Side-chain swaps in a nanobody against a Streptomyces secreted protein

The target was Secreted Protein from Streptomyces leeuwenhoekii, possibly one domain of it: MKTRKIGAALTVALAALAYAGAPAAADGHVQRFDGSARVTFYSTGEKLKVCDGRKDGHSAVGRLYRSDTGKTYSVWRRAGVGCSTFNYSMPEGTDVKYRACLGNWNNKTYWGCSVRVDDEA

The starting nanobody, numbered sequentially along its chain, was: QVQLVESGGGLVQAGGTLKLSCAASGSTFNIVRRAWYRQAPGKQRELVASIDRGGDTYYADSVKGRFTISKDNAENTLYLRMNSLKPEDTAVYYCKARERSGLSFNTYWGQGTQVTVSS

All structures and outcomes here are computed predictions, and none has been checked by experiment.

The first design made the swap F105S in the binder's CDR3, and against the starting nanobody it was predicted to bind more weakly. F105 had rested against target D118, D119 and E120, in a strand at the end of the chain. With serine, no reliable binding pose emerged. Even acidic residues offer backbone and methylene groups to lean on, and serine was probably too small to cover them.

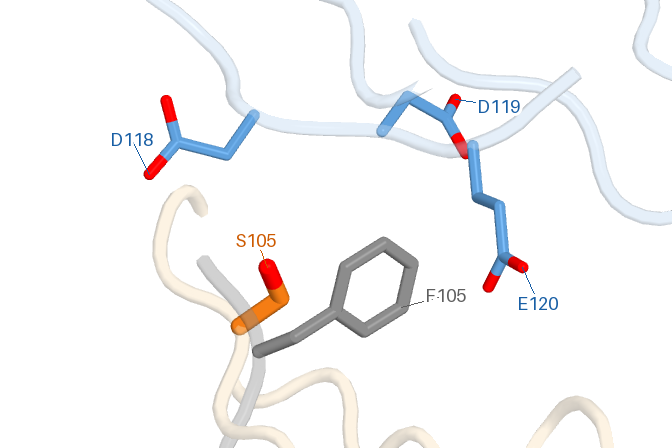
F105S beside target D118, D119 and E120, with the old side chain gray, the new one orange and target residues blue. Dashes in these pictures mark polar contacts in a single prediction; the text follows the consensus of the predictions, so the two can differ.

With L103V, also in CDR3, the binder was predicted to hold the target more tightly. Leucine had touched target V115 and V117 and made a backbone-to-backbone hydrogen bond with D118. Valine kept that bond and the V117 contact, but no longer reached V115. The pose shifted: binder K96 gained a salt bridge to target E120, while binder S104 lost its hydrogen bond to target D118. Valine favors an extended backbone, which may have suited pairing with the target strand. This became the best design so far.

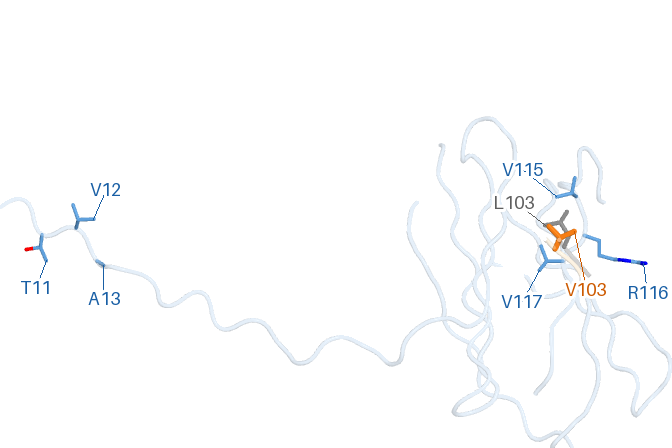
L103V near target V115, R116 and V117, with T11, V12 and A13 also drawn.

Putting S104P into that design brought a large predicted loss of binding. Binder S104 had only grazed target D118, yet proline left the complex without a dependable pose. Proline lacks an amide hydrogen and restricts the backbone, so it may have disturbed the pairing made by the neighboring V103. The swap was dropped.

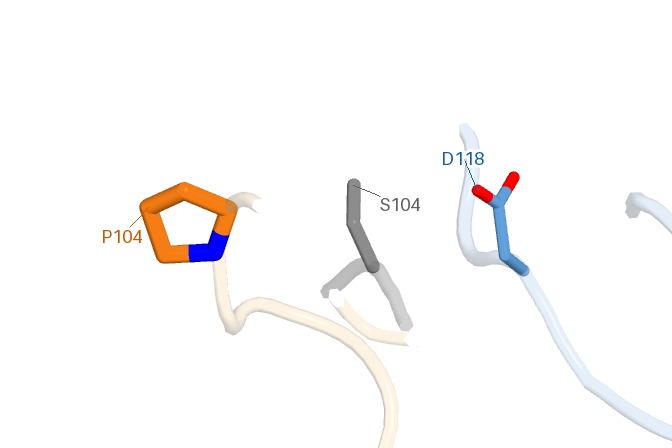
S104P laid onto the earlier design's pose, beside target D118.

In the case of V103S, predicted affinity decreased relative to the best design so far. Serine retained the contact with target V117 and the backbone bond to D118, and added a hydrogen bond to the backbone of target R116. Binder R33 also gained a salt bridge to target D27. The added contacts did not explain the decline, though a hydroxyl is plausibly a poorer neighbor for nonpolar V117. Valine stayed.

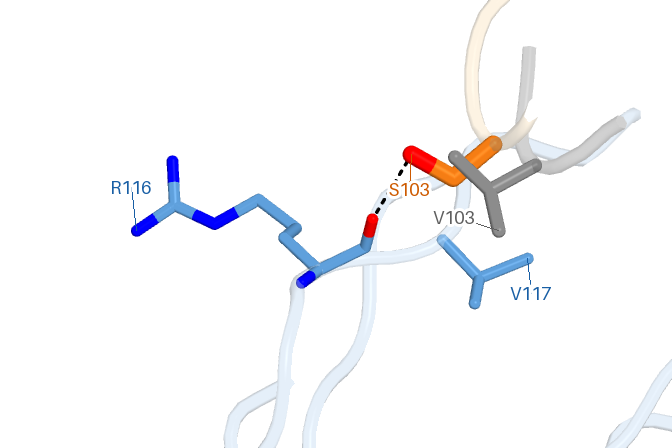
V103S beside target R116 and V117.

Modelled binding after S50L, in CDR2, was much weaker. Binder S50 had made no lasting contact with the target, so its contacts gave no explanation for the leucine design's lack of a credible pose. The larger side chain may have crowded the binder face near target E92 and E120. It was not kept.

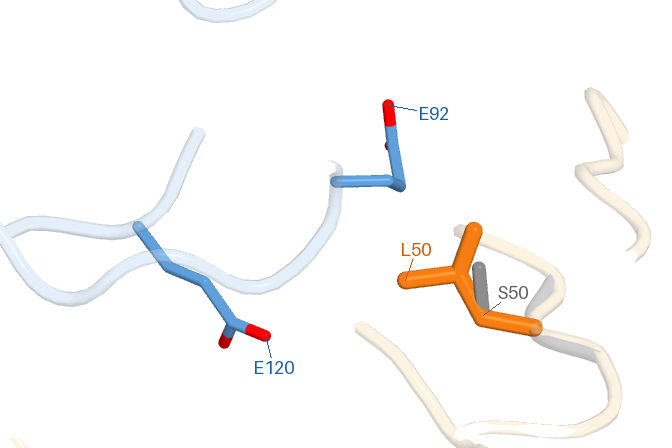
S50L laid onto the earlier design's pose, with target E92 and E120.

Set against the best design so far, R100K in CDR3 was predicted to bind far more weakly. Binder R100 had formed a salt bridge with target D119 and a hydrogen bond to the backbone of D118. Lysine preserved the charge but yielded no trustworthy pose. Arginine's broad guanidinium group can donate hydrogen bonds in several directions, and lysine's single amine probably could not serve the same partners.

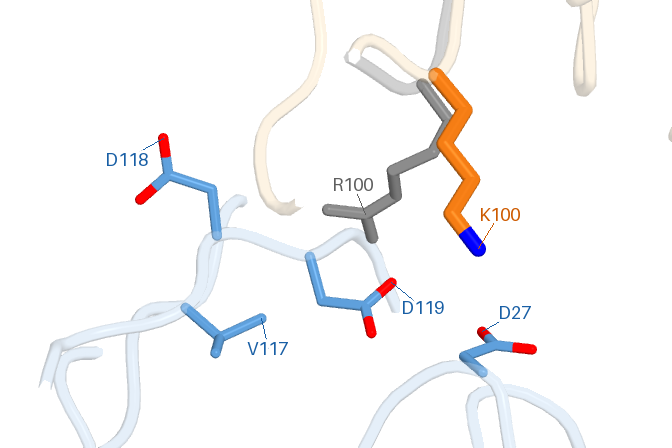
R100K laid onto the earlier design's pose, with target D27, V117, D118 and D119.

As for V103Q, the binder was expected to hold the target much more loosely. Valine had sat against target V117 while its backbone paired with D118; with glutamine, no convincing arrangement was found. Together with the leucine and serine designs, this suggested that binder position 103 preferred a compact, nonpolar side chain.

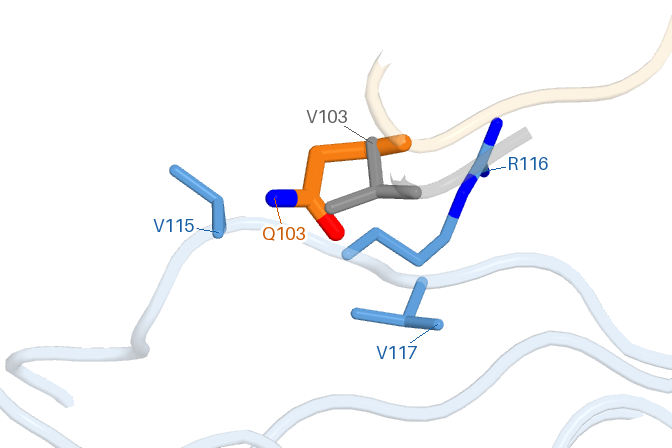
V103Q near target V115, R116 and V117.

Giving the binder R33Y, in CDR1, resulted in a large predicted loss of binding. R33 had made salt bridges with target E92 and E120, lain against E120 and donated a hydrogen bond to the backbone of A121. The tyrosine design had no reliable pose. A neutral, rigid ring was presumably a poor substitute for a flexible cation between acidic side chains, and arginine was retained.

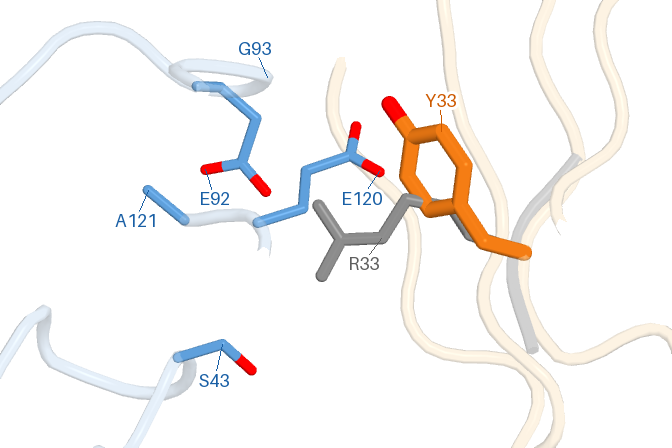
R33Y laid onto the earlier design's pose, with target S43, E92, G93, E120 and A121.

With R100G, computed affinity fell far below that of the best design so far. Glycine removed the side chain that had engaged target D119 and the D118 backbone, and the complex had no dependable pose. Added flexibility in CDR3 may have compounded the loss.

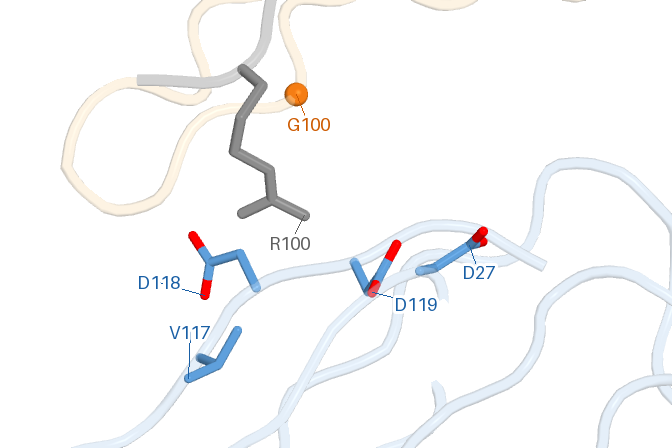
R100G laid onto the earlier design's pose, with target D27, V117, D118 and D119.

Predicted binding after R100H was much weaker. Histidine is shorter than arginine and mostly neutral, so it was unlikely to reproduce the links to target D118 and D119, and no credible pose appeared. The lysine, glycine and histidine designs together suggested that this position needed arginine's shape as well as its charge.

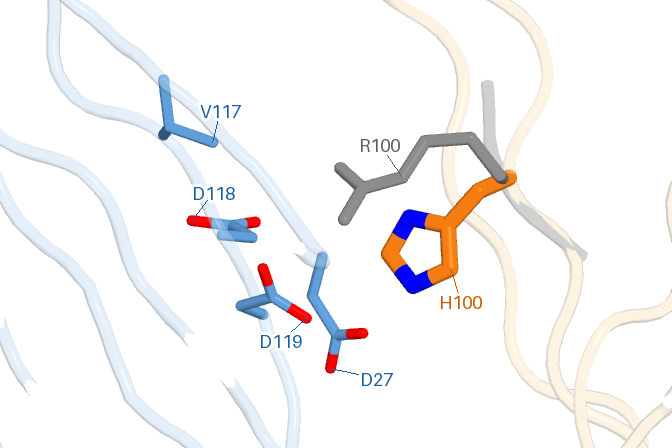
R100H laid onto the earlier design's pose, with target D27, V117, D118 and D119.

The S50A design and the best design so far were predicted to bind about equally. Like serine, alanine made no persistent target contact, but the pose moved. Binder R33 gave up its interactions with target E120 and A121 and came against target S43, while binder Y37 gained contact and a hydrogen bond with target E92. These changes may have offset each other. Position 50 seemed to tolerate small residues, and serine stayed.

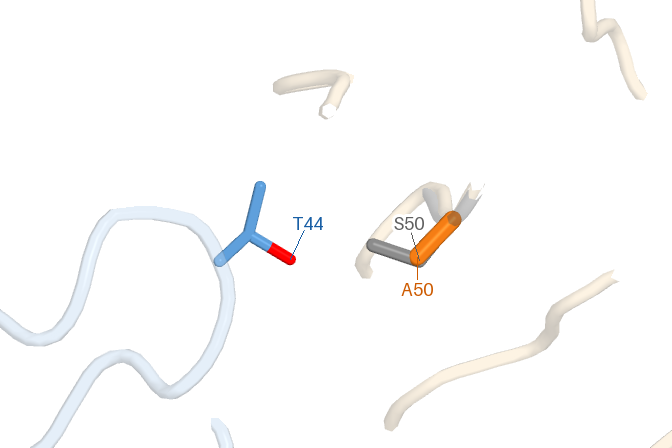
S50A with the old binder laid onto the new pose, and target T44 drawn.

Carrying R33Q, the binder was predicted to hold the target far more loosely. Glutamine can donate hydrogen bonds, but cannot replace arginine's salt bridges to target E92 and E120, and it gave no convincing pose. As with tyrosine, the missing positive charge was a likely cause.

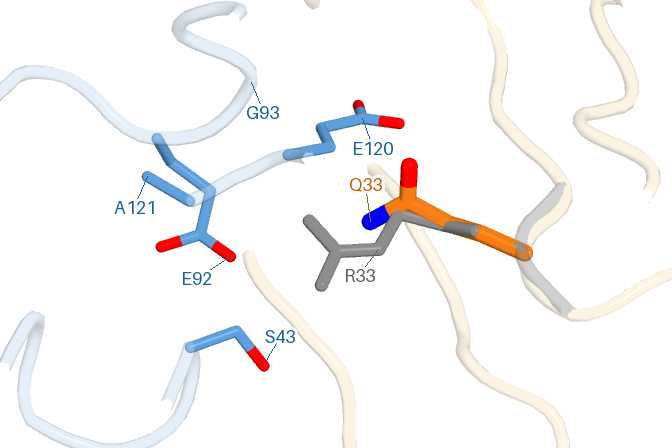
R33Q laid onto the earlier design's pose, with target S43, E92, G93, E120 and A121.

Introducing R98E in CDR3 produced a large loss of modelled binding. Binder R98 had formed salt bridges with target D95 and E120, and with glutamate no trustworthy pose remained. Reversing the charge probably turned attraction into repulsion, so the swap was set aside.

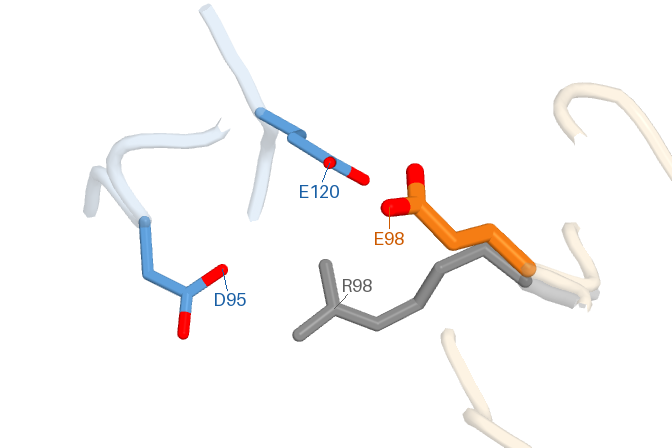
R98E laid onto the earlier design's pose, facing target D95 and E120.

On swapping in F105L, predicted affinity increased over the best design so far. Leucine still lay against target D118 and D119, lost phenylalanine's contact with E120 and added a hydrogen bond from its backbone to D118. Binder R33 also gained a salt bridge to target D27. Given the earlier serine result, position 105 appeared to need nonpolar bulk, with leucine perhaps fitting more easily than a ring. F105L was carried forward alongside L103V.

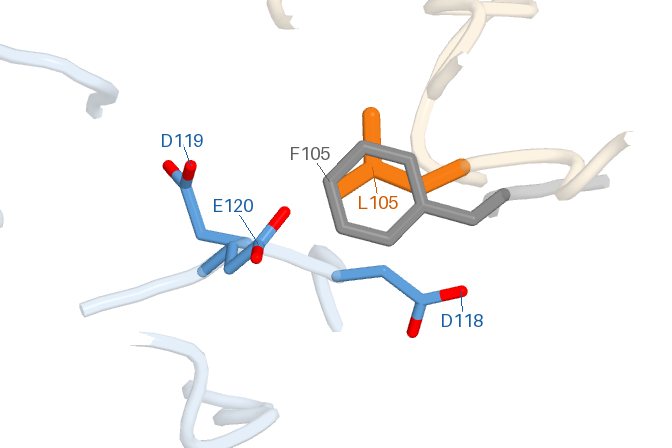
F105L beside target D118, D119 and E120.

Computed binding after R33Y, now made in this new background, was much weaker. Here binder R33 had salt bridges to target D27, E92 and E120, along with its hydrogen bond to the A121 backbone. Tyrosine again gave no reliable pose, suggesting that leucine at 105 had not eased the dependence on this arginine.

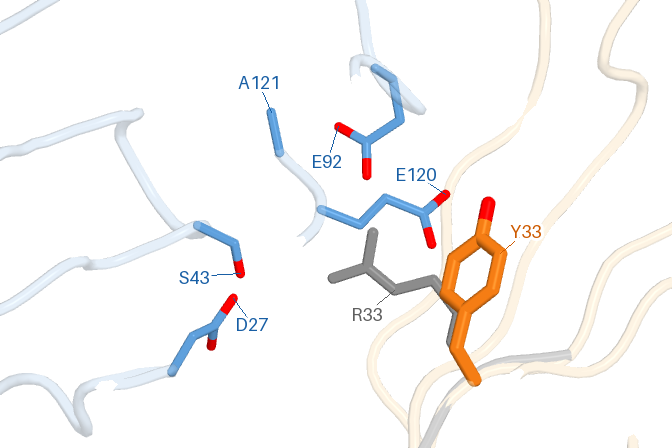
R33Y laid onto the earlier design's pose, with target D27, S43, E92, E120 and A121.

Compared with the best design so far, S104T was predicted to bind about the same. The pose shifted, but threonine only brushed target D118, as serine had. Beside the proline result, this suggested that backbone freedom mattered more here than an extra methyl group. Serine was kept.

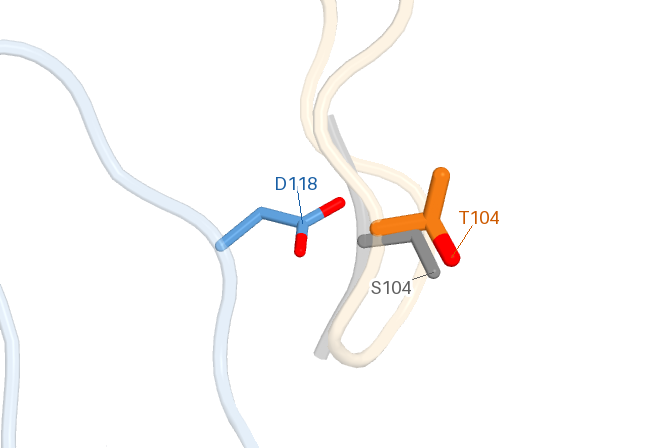
S104T beside target D118.

With N106P in CDR3, the binder was expected to hold the target more tightly. Neither asparagine nor proline made a lasting target contact. Elsewhere, binder D56 gained a hydrogen bond to target T44, binder R33 stopped lying against target E120, and binder L105 lost its backbone bond to target D118. These changes did not clearly explain the gain; proline may have steadied the loop in a useful shape. This became the best design so far.

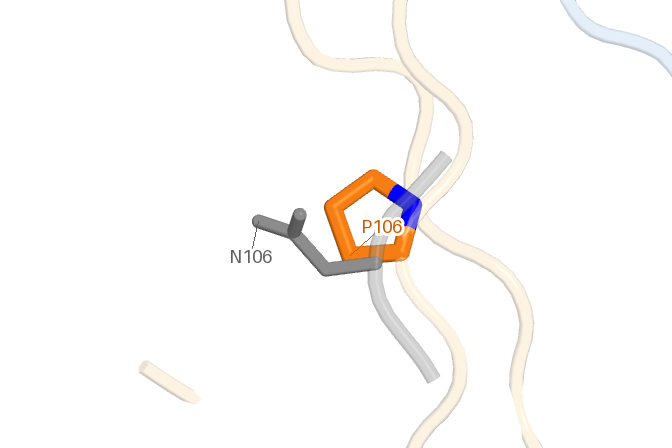
N106P, with no target residue close enough to be drawn.

Adding E99Q in CDR3 left predicted binding essentially unchanged. Neither side chain engaged the target steadily, although the hydrogen bond from binder D56 to target T44 disappeared. Removing a negative charge apparently offered little at a position without a partner, and the swap was not kept.

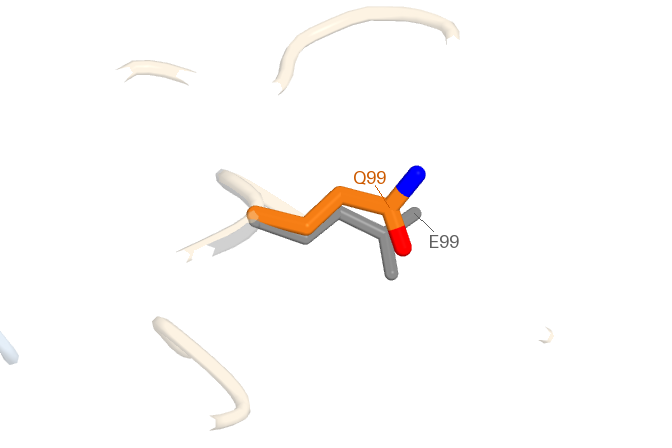
E99Q, with no target residue close enough to be drawn.

The best design overall carried L103V, F105L and N106P. It was predicted to bind far better than the starting nanobody, with a moderately confident interface. Its sequence was: QVQLVESGGGLVQAGGTLKLSCAASGSTFNIVRRAWYRQAPGKQRELVASIDRGGDTYYADSVKGRFTISKDNAENTLYLRMNSLKPEDTAVYYCKARERSGVSLPTYWGQGTQVTVSS

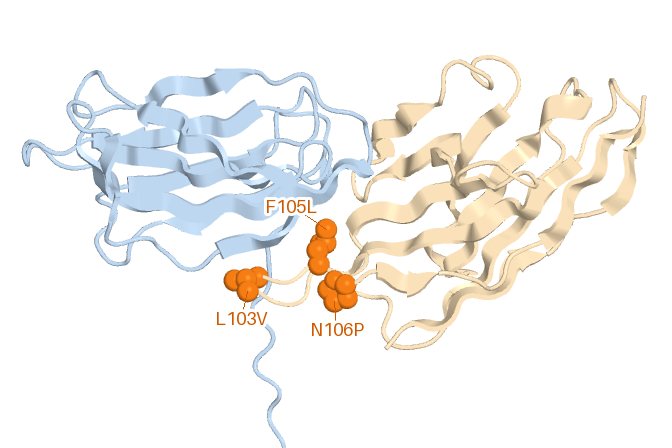
The whole final complex, with the target pale blue, the binder pale orange and the side chains changed by L103V, F105L and N106P as orange spheres.

The predictions favored a binder that met the target's acidic patch with arginines. In the final design, binder R33 engaged target S43, E120 and A121, binder R98 bridged target D95 and E120, and binder R100 held target D118 and D119. Binder K96 added a salt bridge to target E120. Binder L47 and Y58 rested on target E92, and binder D56 bonded to target T44, though these supporting positions were never varied.

Along the target's final strand, the predictions favored compact, nonpolar valine at binder 103, against target V117 and paired with the D118 backbone, and leucine at binder 105, over target D118 and D119. Proline was favored at binder 106, away from the target. They argued against replacing the arginines, even with lysine at 100, and against polar residues at 103, serine at 105, proline at 104 and a side chain as bulky as leucine at 50.